Designing a minibinder against nogalonic acid methyl ester cyclase

The target is nogalonic acid methyl ester cyclase, an enzyme from Streptomyces nogalater. Its binding site combines hydrophobic loop and helix surfaces, a strand, and a C-terminal tail rich in proline, tryptophan and acidic residues.

Target sequence: MVSAFNTGRTDDVDEYIHPDYLNPATLEHGIHTGPKAFAQLVGWVRATFSEEARLEEVRIEERGPWVKAYLVLYGRHVGRLVGMPPTDRRFSGEQVHLMRIVDGKIRDHRDWPDFQGTLRQLGDPWPDDEGWRP

Starting minibinder, 94 residues: GKPVFTKEELEKILKEAEKVYEEMQYNPEAKKKAIKILKGVLKRLEENPSPKTKKKVKELAEMFKNLEKFPIIEVRMLLQSLQYYLRRRIKKLS

Here is the predicted structure of the unmutated complex.
């Protein structure tokens, strides 16, 4: 998984991504499951946060068929994000992933990325607290 | 002046945002619920303008014009940021 994000190579994702893998992040583009959904996520990350974006493994825990991965994403904001033009700012963000292996492939996948921390580093879209009082 | 939201309103919105955020990991249709929450907060901000927030709220309104066209991951990103924003507001009203 991490290698695809770090190299941009997605020609072998069907070797480790289960055909029933669900990735809601690609739903709007008509590909929702399997290796193609995962490959679209990799593409989105690299287009938005640069081809130099990389995931660093901090810790991997395994228990039975479950793998929990503690990662850090490093990137540079080079693509349009939530309608905002690129800022060219660098950021880092922690992520936790929980994956279940079925037939030697990742089928169940949950993540907890620090999206708020990322947006704070790139530009918080919400008004400050004083603005909620006239 | 009055706050845009009461503490009770913020807590209710936060609870729903947390629920929908968890649902988005498993149910692609939760995107619609997330968009409704995000737009609801924006509408309330637009109805209660302040000189200090007017520019930022206008920028947020421009961003939200195309929410339905954003990929689910970007909507998830906005919904998480909303949760943190709501938590900050709730803390200030406590």
């Amino acid at each position: 998984m991490v290698s695809a994000f770090n190299t941009g190579r997605t020609d072998d994702v069907d070797e480790y991504i289960h055909p029933d893998y669900l990735n809601p992040a690609t739903l709007e583009h008509g590909i929702h499951t399997g290796p193609k959904a995962f490959a679209q996520l990799v593409g989105w990350v690299r287009a938005t946060f640069s081809e130099e974006a990389r995931l660093e493994e901090v810790r991997i825990e395994e228990r039975g068929p479950w793998v929990k991965a503690y990662l850090v994403l490093y990137g540079r904001h080079v693509g349009r994000l939530v309608g905002m033009p690129p800022t060219d700012r660098r950021f880092s963000g922690e992520q936790v992933h929980l994956m279940r292996i079925v037939d030697g492939k990742i089928r169940d996948h949950r993540d907890w990325p620090d999206f708020q921390g990322t947006l704070r580093q790139l530009g918080d879209p919400w008004p400050d607290d004083e603005g909620w009082r006239p | 002046g009055k706050p845009v939201f009461t503490k009770e309103e913020l807590e209710k919105i936060l609870k729903e945002a947390e629920k929908v955020y968890e649902e988005m990991q498993y149910n692609p249709e939760a995107k619609k619920k997330a968009i409704k929450i995000l737009k609801g907060v924006l509408k309330r901000l637009e109805e209660n303008p302040s000189p200090k927030t007017k520019k930022k709220v206008k920028e947020l309104a421009e961003m939200f014009k195309n929410l339905e066209k954003f990929p689910i991951i970007e909507v998830r990103m906005l919904l998480q940021s909303l949760q943190y924003y709501l938590r900050r507001r709730i803390k200030k009203l406590s």

Structures and effects on binding are all computed, not measured. Each mutant is built on the incumbent, the best design so far, and compared with it. Mutations are always in the binder, and their contact partners are target residues.

We begin with Thr53→Val, Glu68→Lys and Met77→Gln. Thr53 touches target Pro127 and Gly131, Glu68 has no stable partner, and Met77, in helix 4, rests on target Leu81, Phe115 and Leu119. Predicted binding appears unaffected, so the incumbent stays. Val53 keeps its partners and Gln77 only Phe115; new backbone hydrogen bonds from the binder's N-terminus may compensate.

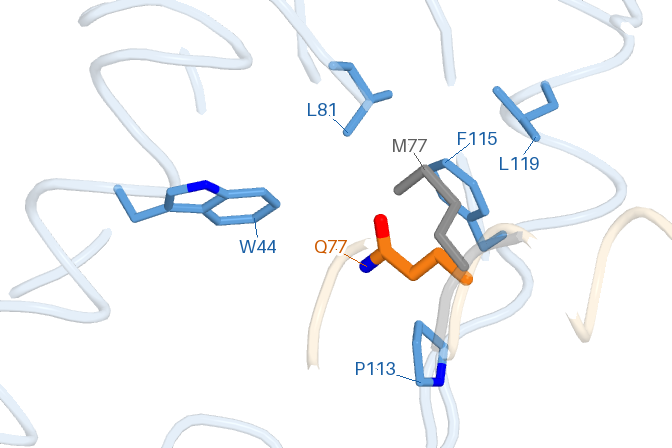
Met77→Gln, old side chain gray and new orange, with target Trp44, Leu81, Phe115 and Leu119 in blue. Here and below, any dashes link polar atoms that lie close in one sampled model; a bond that most other predictions lack is treated as absent in the text.

Tyr26→Gly removes a helix 1 side chain that hydrogen-bonds to target Arg110. The modelled binder is neither tighter nor looser, and is set aside. Gly26 only grazes target Leu27, suggesting that the bond is dispensable.

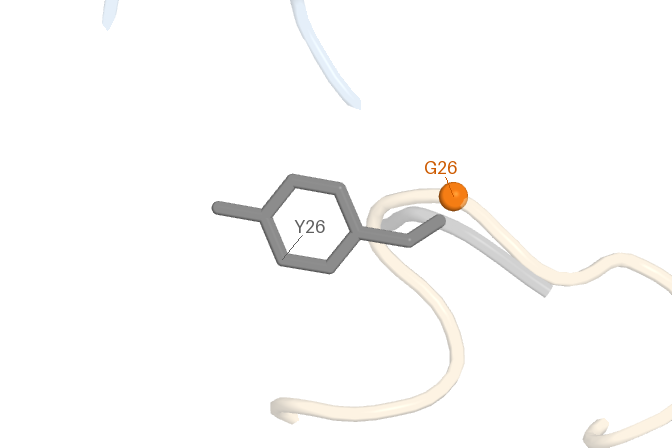
Tyr26→Gly, with the old binder overlaid on the new pose and no target residue near enough to draw.

Ile72→Pro alters the start of helix 4, against target Pro24, Ala25 and Leu27. This mutant is expected to bind as avidly as the incumbent, which remains. Proline keeps the same partners, probably explaining the tie.

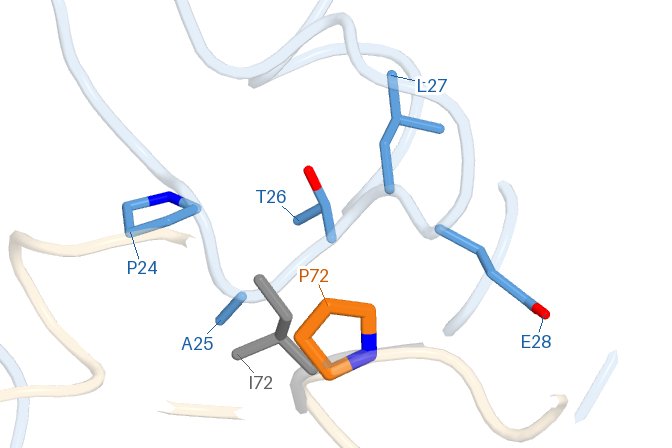
Ile72→Pro beside target Pro24, Ala25 and Leu27.

Next come Lys2→Val and Gln80→Ile. Lys2 brushes the target's tail, while Gln80, in helix 4, hydrogen-bonds to the backbone of target Pro113, Phe115 and Gln116. The prediction is no gain, no loss, and neither is kept. Ile80 forfeits those bonds, perhaps offset by a backbone bond from Val2 to target Arg133.

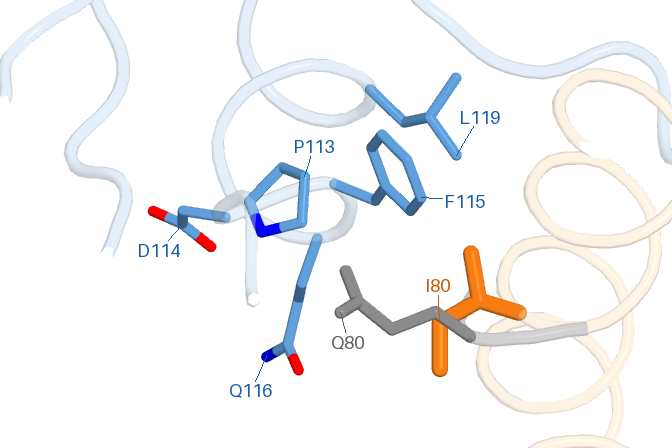
Gln80→Ile beside target Pro113, Phe115 and Gln116.

Ile72→Ala and Gln80→His revisit the contacts around target Ala25 and Phe115, respectively. This pair is predicted to bind more tightly and becomes the incumbent. Ala72 touches only Ala25, while His80 lies against target Asp114, Phe115 and Gln116, bonding to the Gln116 backbone. Its ring may usefully combine packing with polarity, but neither mutation is isolated.

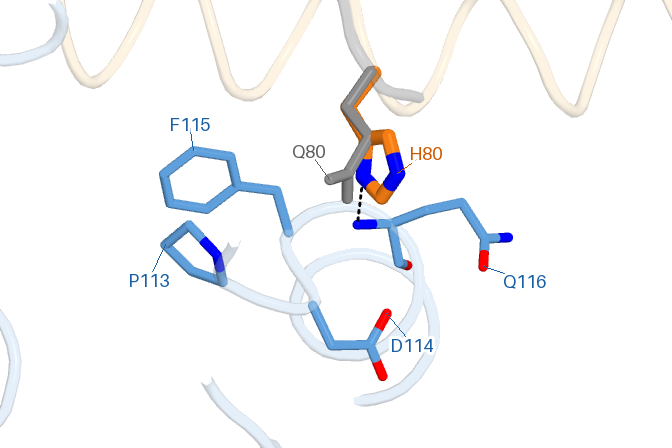
Gln80→His beside target Asp114, Phe115 and Gln116.

Glu59→Lys changes a helix 3 residue without stable contacts, and Arg89→Gln removes helix 4's salt bridge from that position to target Asp129. Computed binding appears unchanged, and the incumbent holds. Gln89 bonds to target Asp128 and touches Trp132, plausibly an even trade.

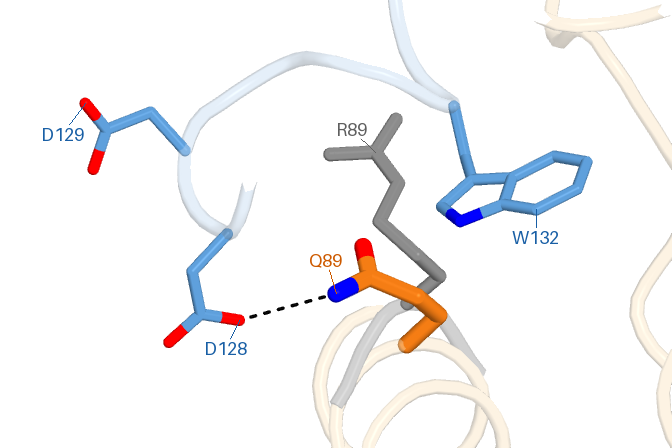
Arg89→Gln beside target Asp128, Asp129 and Trp132.

Ile73→Val and Arg88→Ile both fall in helix 4, where Ile73 meets target Trp44 and Phe115 and Arg88 pairs with target Asp124. They make a looser binder in the prediction and are discarded. Val73 keeps both aromatic partners, but Ile88 loses the salt bridge; either reduced bulk or lost charge could matter.

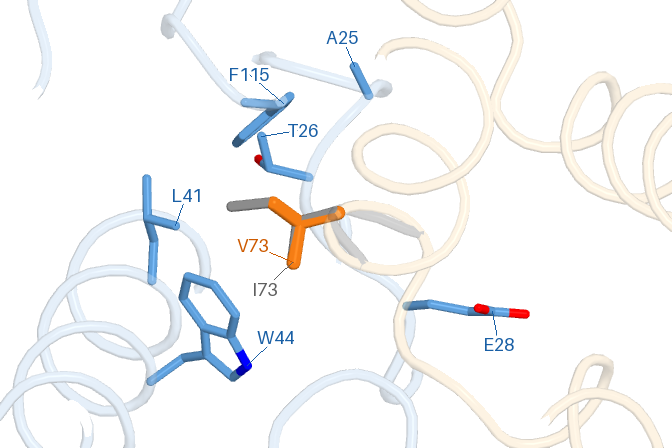
Ile73→Val beside target Thr26, Trp44 and Phe115.

Now take Pro3→Ser, Thr53→Ser and Arg89→Gln. Pro3 has no lasting contact, Thr53 touches target Pro127, and Arg89 pairs with target Asp129. The mutant is expected to bind more avidly, and all three carry forward. Ser53 only skims the tail, Gln89 rests on target Trp132, and binder Ile73 gains a backbone bond to target Ala25. Since Arg89→Gln featured in an earlier tie, the serines may contribute, though their contacts do not show how.

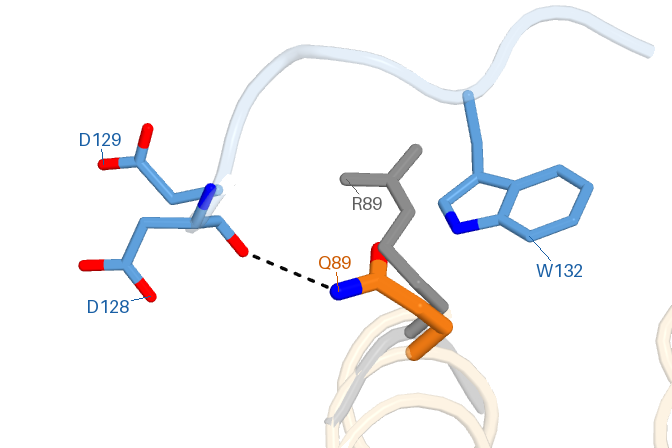
Arg89→Gln with target Asp128, Asp129 and Trp132.

Tyr26→Leu and Ile73→Tyr alter contacts with target Arg110 and with Ala25, Trp44 and Phe115, respectively. Predicted binding is probably worse, so both are dropped. The partners persist, but Tyr73 loses the backbone bond to Ala25, perhaps because its ring shifts the main chain.

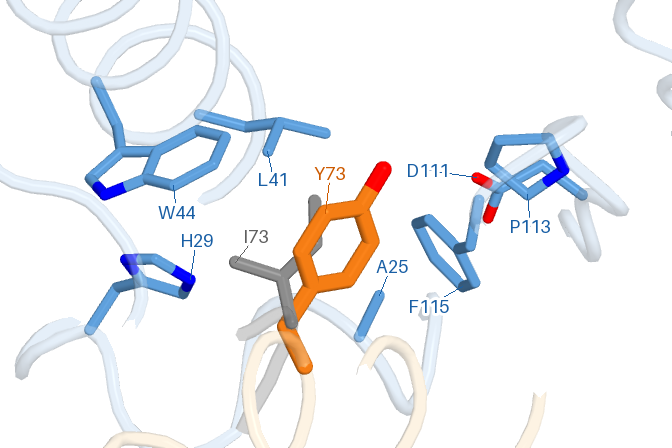
Ile73→Tyr beside target Ala25, Trp44 and Phe115.

Asn48→Gln lengthens a loop residue with no stable partner. The modelled binder probably holds more loosely and is not kept. Gln48 just reaches target Gly131, and binder Glu22 loses its bond to target Trp112, but no clear local cause emerges.

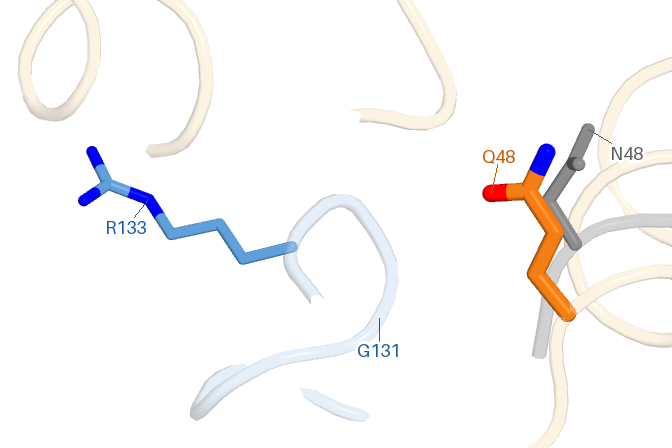
Asn48→Gln near target Gly131 and Arg133.

Asn48→Pro changes that same loop residue, while Gln89→Lys replaces a side chain lying on target Trp132. With these mutations, predicted binding is diminished, and the incumbent stays. Neither new residue holds a contact; lost packing or a stiffer loop could be responsible.

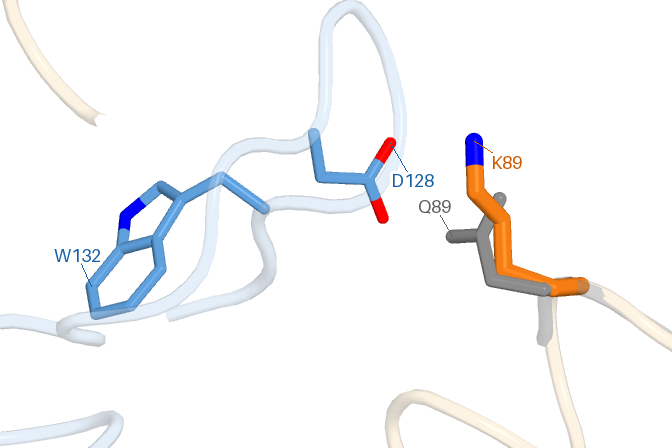
Gln89→Lys near target Asp128 and Trp132.

Consider Val41→Phe with Pro51→Lys. Val41, in helix 2, grazes target Trp126, and Pro51, in helix 3, has no regular partner. The pair yields a looser computed binder and is rejected. Phe41 does settle against Trp126, so that contact leaves the decline unexplained.

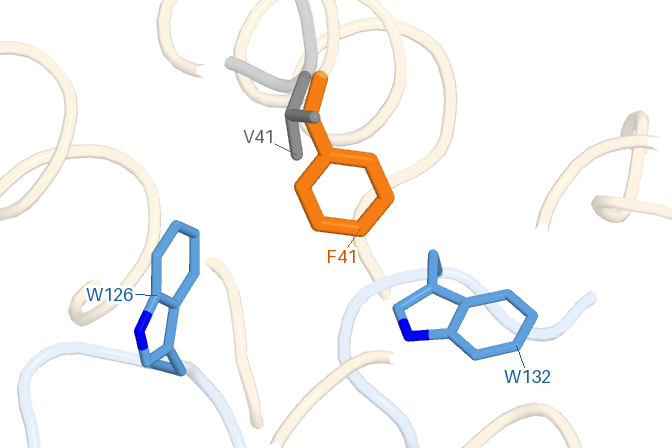
Val41→Phe beside target Trp126 and Trp132.

Met63→Phe and Ser81→Trp come together. Met63, in helix 3, touches target Val82, Met84 and Pro125; Ser81, in helix 4, touches target Gln116 and hydrogen-bonds to Trp126. The mutant is expected to bind far less avidly and is dropped. No reliable binding arrangement emerges, so crowding by the larger rings is only an inference.

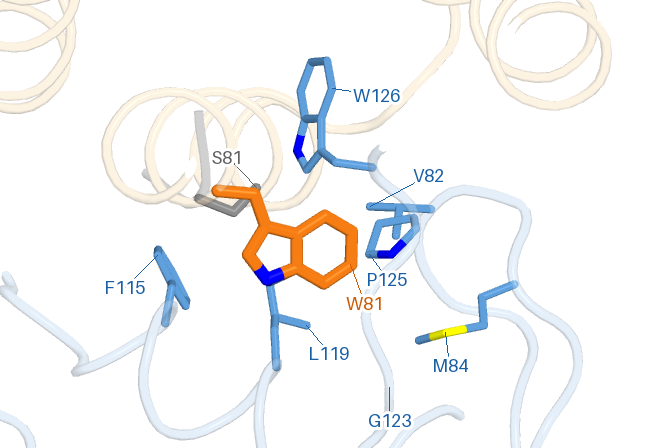
Ser81→Trp with target Phe115, Leu119, Pro125 and Trp126.

Ser50→Arg, Ser81→Tyr and Tyr84→Asn replace, in order, a loop hydrogen bond to the target Glu130 backbone, the bond to Trp126, and packing against Gln116. This mutant is dropped, with far worse predicted binding. Again the binder cannot be placed with confidence. Both mutants put a large ring at position 81, which implicates it without isolating it.

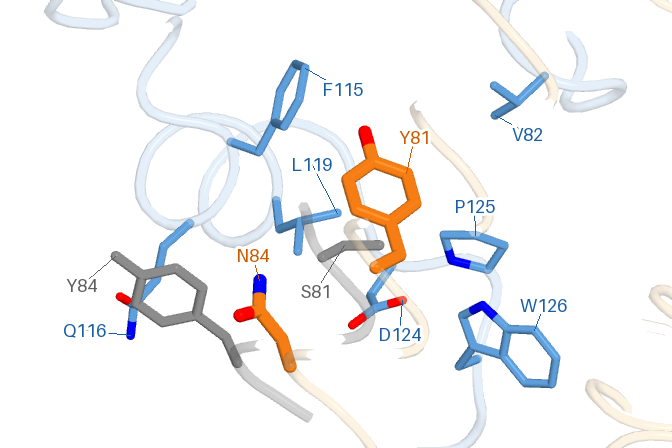
Ser81→Tyr and Tyr84→Asn with target Gln116, Leu119 and Trp126.

Gly40→Ser adds a side chain in helix 2 where there is no persistent contact. The mutant is predicted to bind much like the incumbent, which stays. Ser40 also finds no partner, the likely reason.

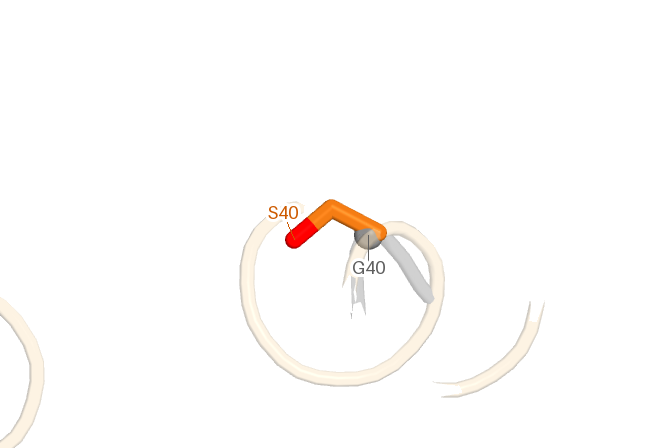
Gly40→Ser, with no target residue near enough to draw.

Tyr85→Arg replaces a helix 4 ring lying against target Trp126, Pro127 and Trp132. In its presence, computed binding is enhanced, giving a new incumbent. Arg85 still touches both tryptophans and forms salt bridges to target Asp124 and Asp129, although binder Arg88 loses its bridge to Asp124. A long, positive side chain seems to suit this aromatic, acidic tail.

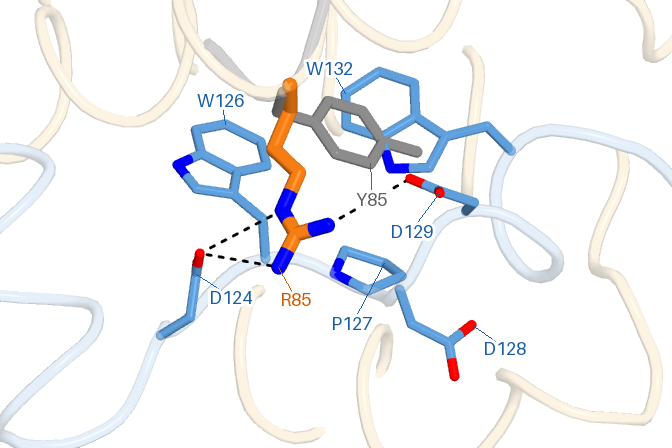
Tyr85→Arg among target Asp124, Trp126, Asp129 and Trp132.

Turn to Gln25→Ile, Ala72→Val and Gln89→Arg. Gln25, in helix 1, bonds to the target Asp111 backbone, Ala72 touches target Ala25, and Gln89 bonds to target Asp129. Together they make a looser predicted binder and are discarded. Ile25 lies against target Arg110 and Trp112, and Val72 keeps Ala25, but both hydrogen bonds vanish and Arg89 approaches the like-charged target Arg133. Lost bonds and repulsion may each contribute.

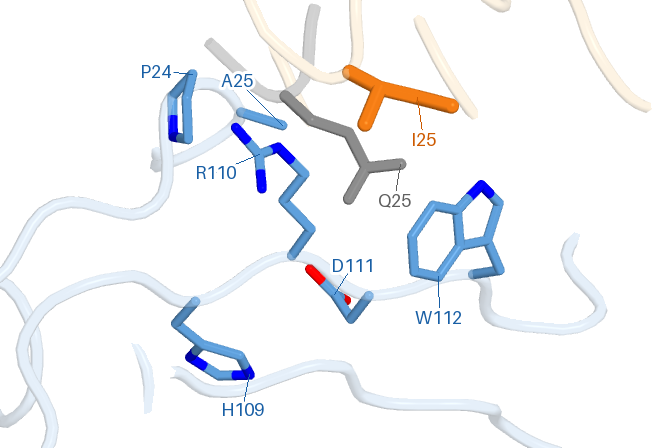
Gln25→Ile beside target Arg110, Asp111 and Trp112.

Ile73→Tyr now accompanies His80→Asn. Ile73 bonds through its backbone to target Ala25, and His80 bonds to the backbone of target Phe115 and Gln116. Less avid binding is expected, so the incumbent remains. Tyr73 touches more residues and bonds to target Asp111, yet again loses the Ala25 bond, while Asn80 loses the Phe115 bond. Extra packing apparently cannot replace these.

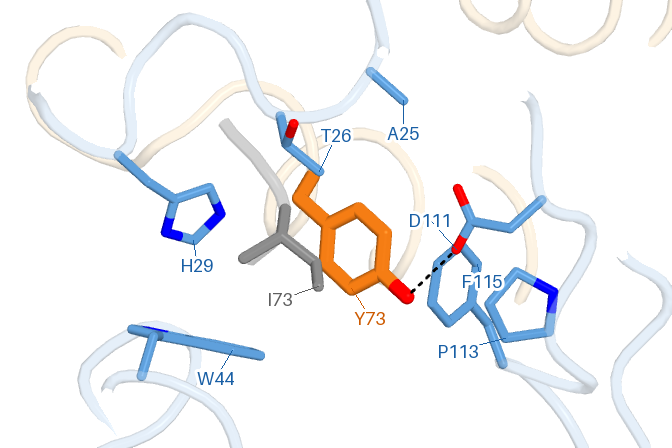
Ile73→Tyr among target Ala25, Trp44, Asp111 and Phe115.

Pro28→Ile changes a helix 2 residue touching target Pro24 and His32, and Arg85→His replaces the salt-bridge partner of target Asp124 and Asp129. This pair is a keeper, with slightly better predicted binding. Ile28 retains only His32, while His85 hydrogen-bonds to Asp124 and keeps both tail tryptophans. Salt bridges at position 85 thus seem optional, though either mutation could supply the gain.

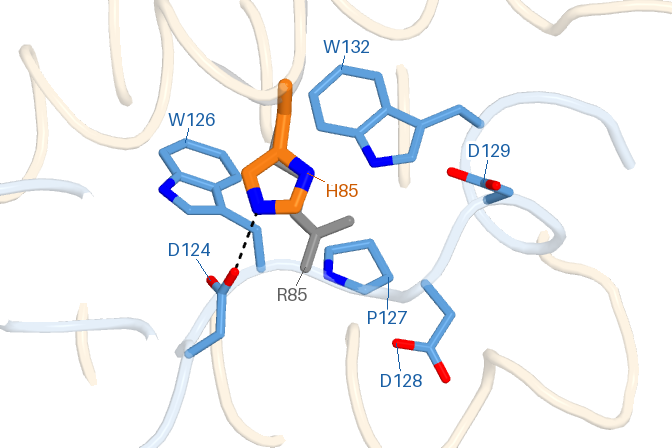
Arg85→His among target Asp124, Trp126, Asp129 and Trp132.

That mutant is the best overall, with a confidently modelled interface and far better predicted binding than the start. It carries Pro3→Ser, Pro28→Ile, Thr53→Ser, Ile72→Ala, Gln80→His, Tyr85→His and Arg89→Gln.

Final sequence: GKSVFTKEELEKILKEAEKVYEEMQYNIEAKKKAIKILKGVLKRLEENPSPKSKKKVKELAEMFKNLEKFPAIEVRMLLHSLQYHLRRQIKKLS

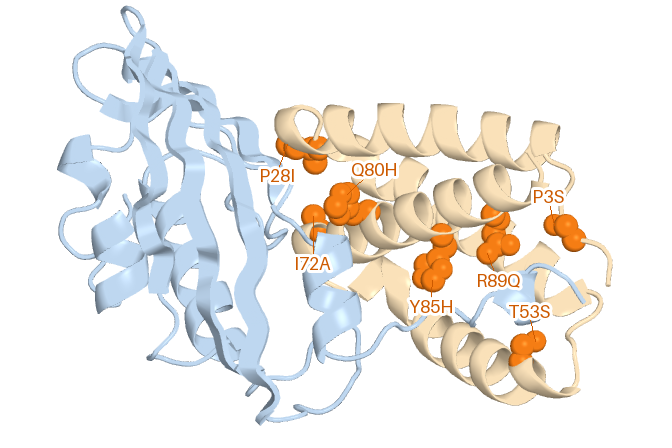
The final complex, target pale blue and binder pale orange, with side chains that differ from the start as orange spheres.

The predictions favor an interface carried by binder helix 4. They prefer a medium-sized hydrophobic residue at 73, meeting target Trp44 and Phe115 while its backbone bonds to Ala25; histidine at 80, alongside alanine at 72; and a small polar residue at 81, bonding to target Trp126. Position 85 does best with arginine or histidine, engaging both the tail's tryptophans and target Asp124, and neutral glutamine suits 89. Binder Glu74 and Arg76 bond to target Trp44 and Asp111, respectively, and binder Leu38, Leu60, Phe64 and Leu82 surround target Trp126, though none of these is varied.

The predictions disfavor large rings at 81 above all, then tyrosine at 73, replacing Asn48, and restoring positive charge at 89. Most of these warnings come from combined mutations, so they identify suspects rather than proven causes.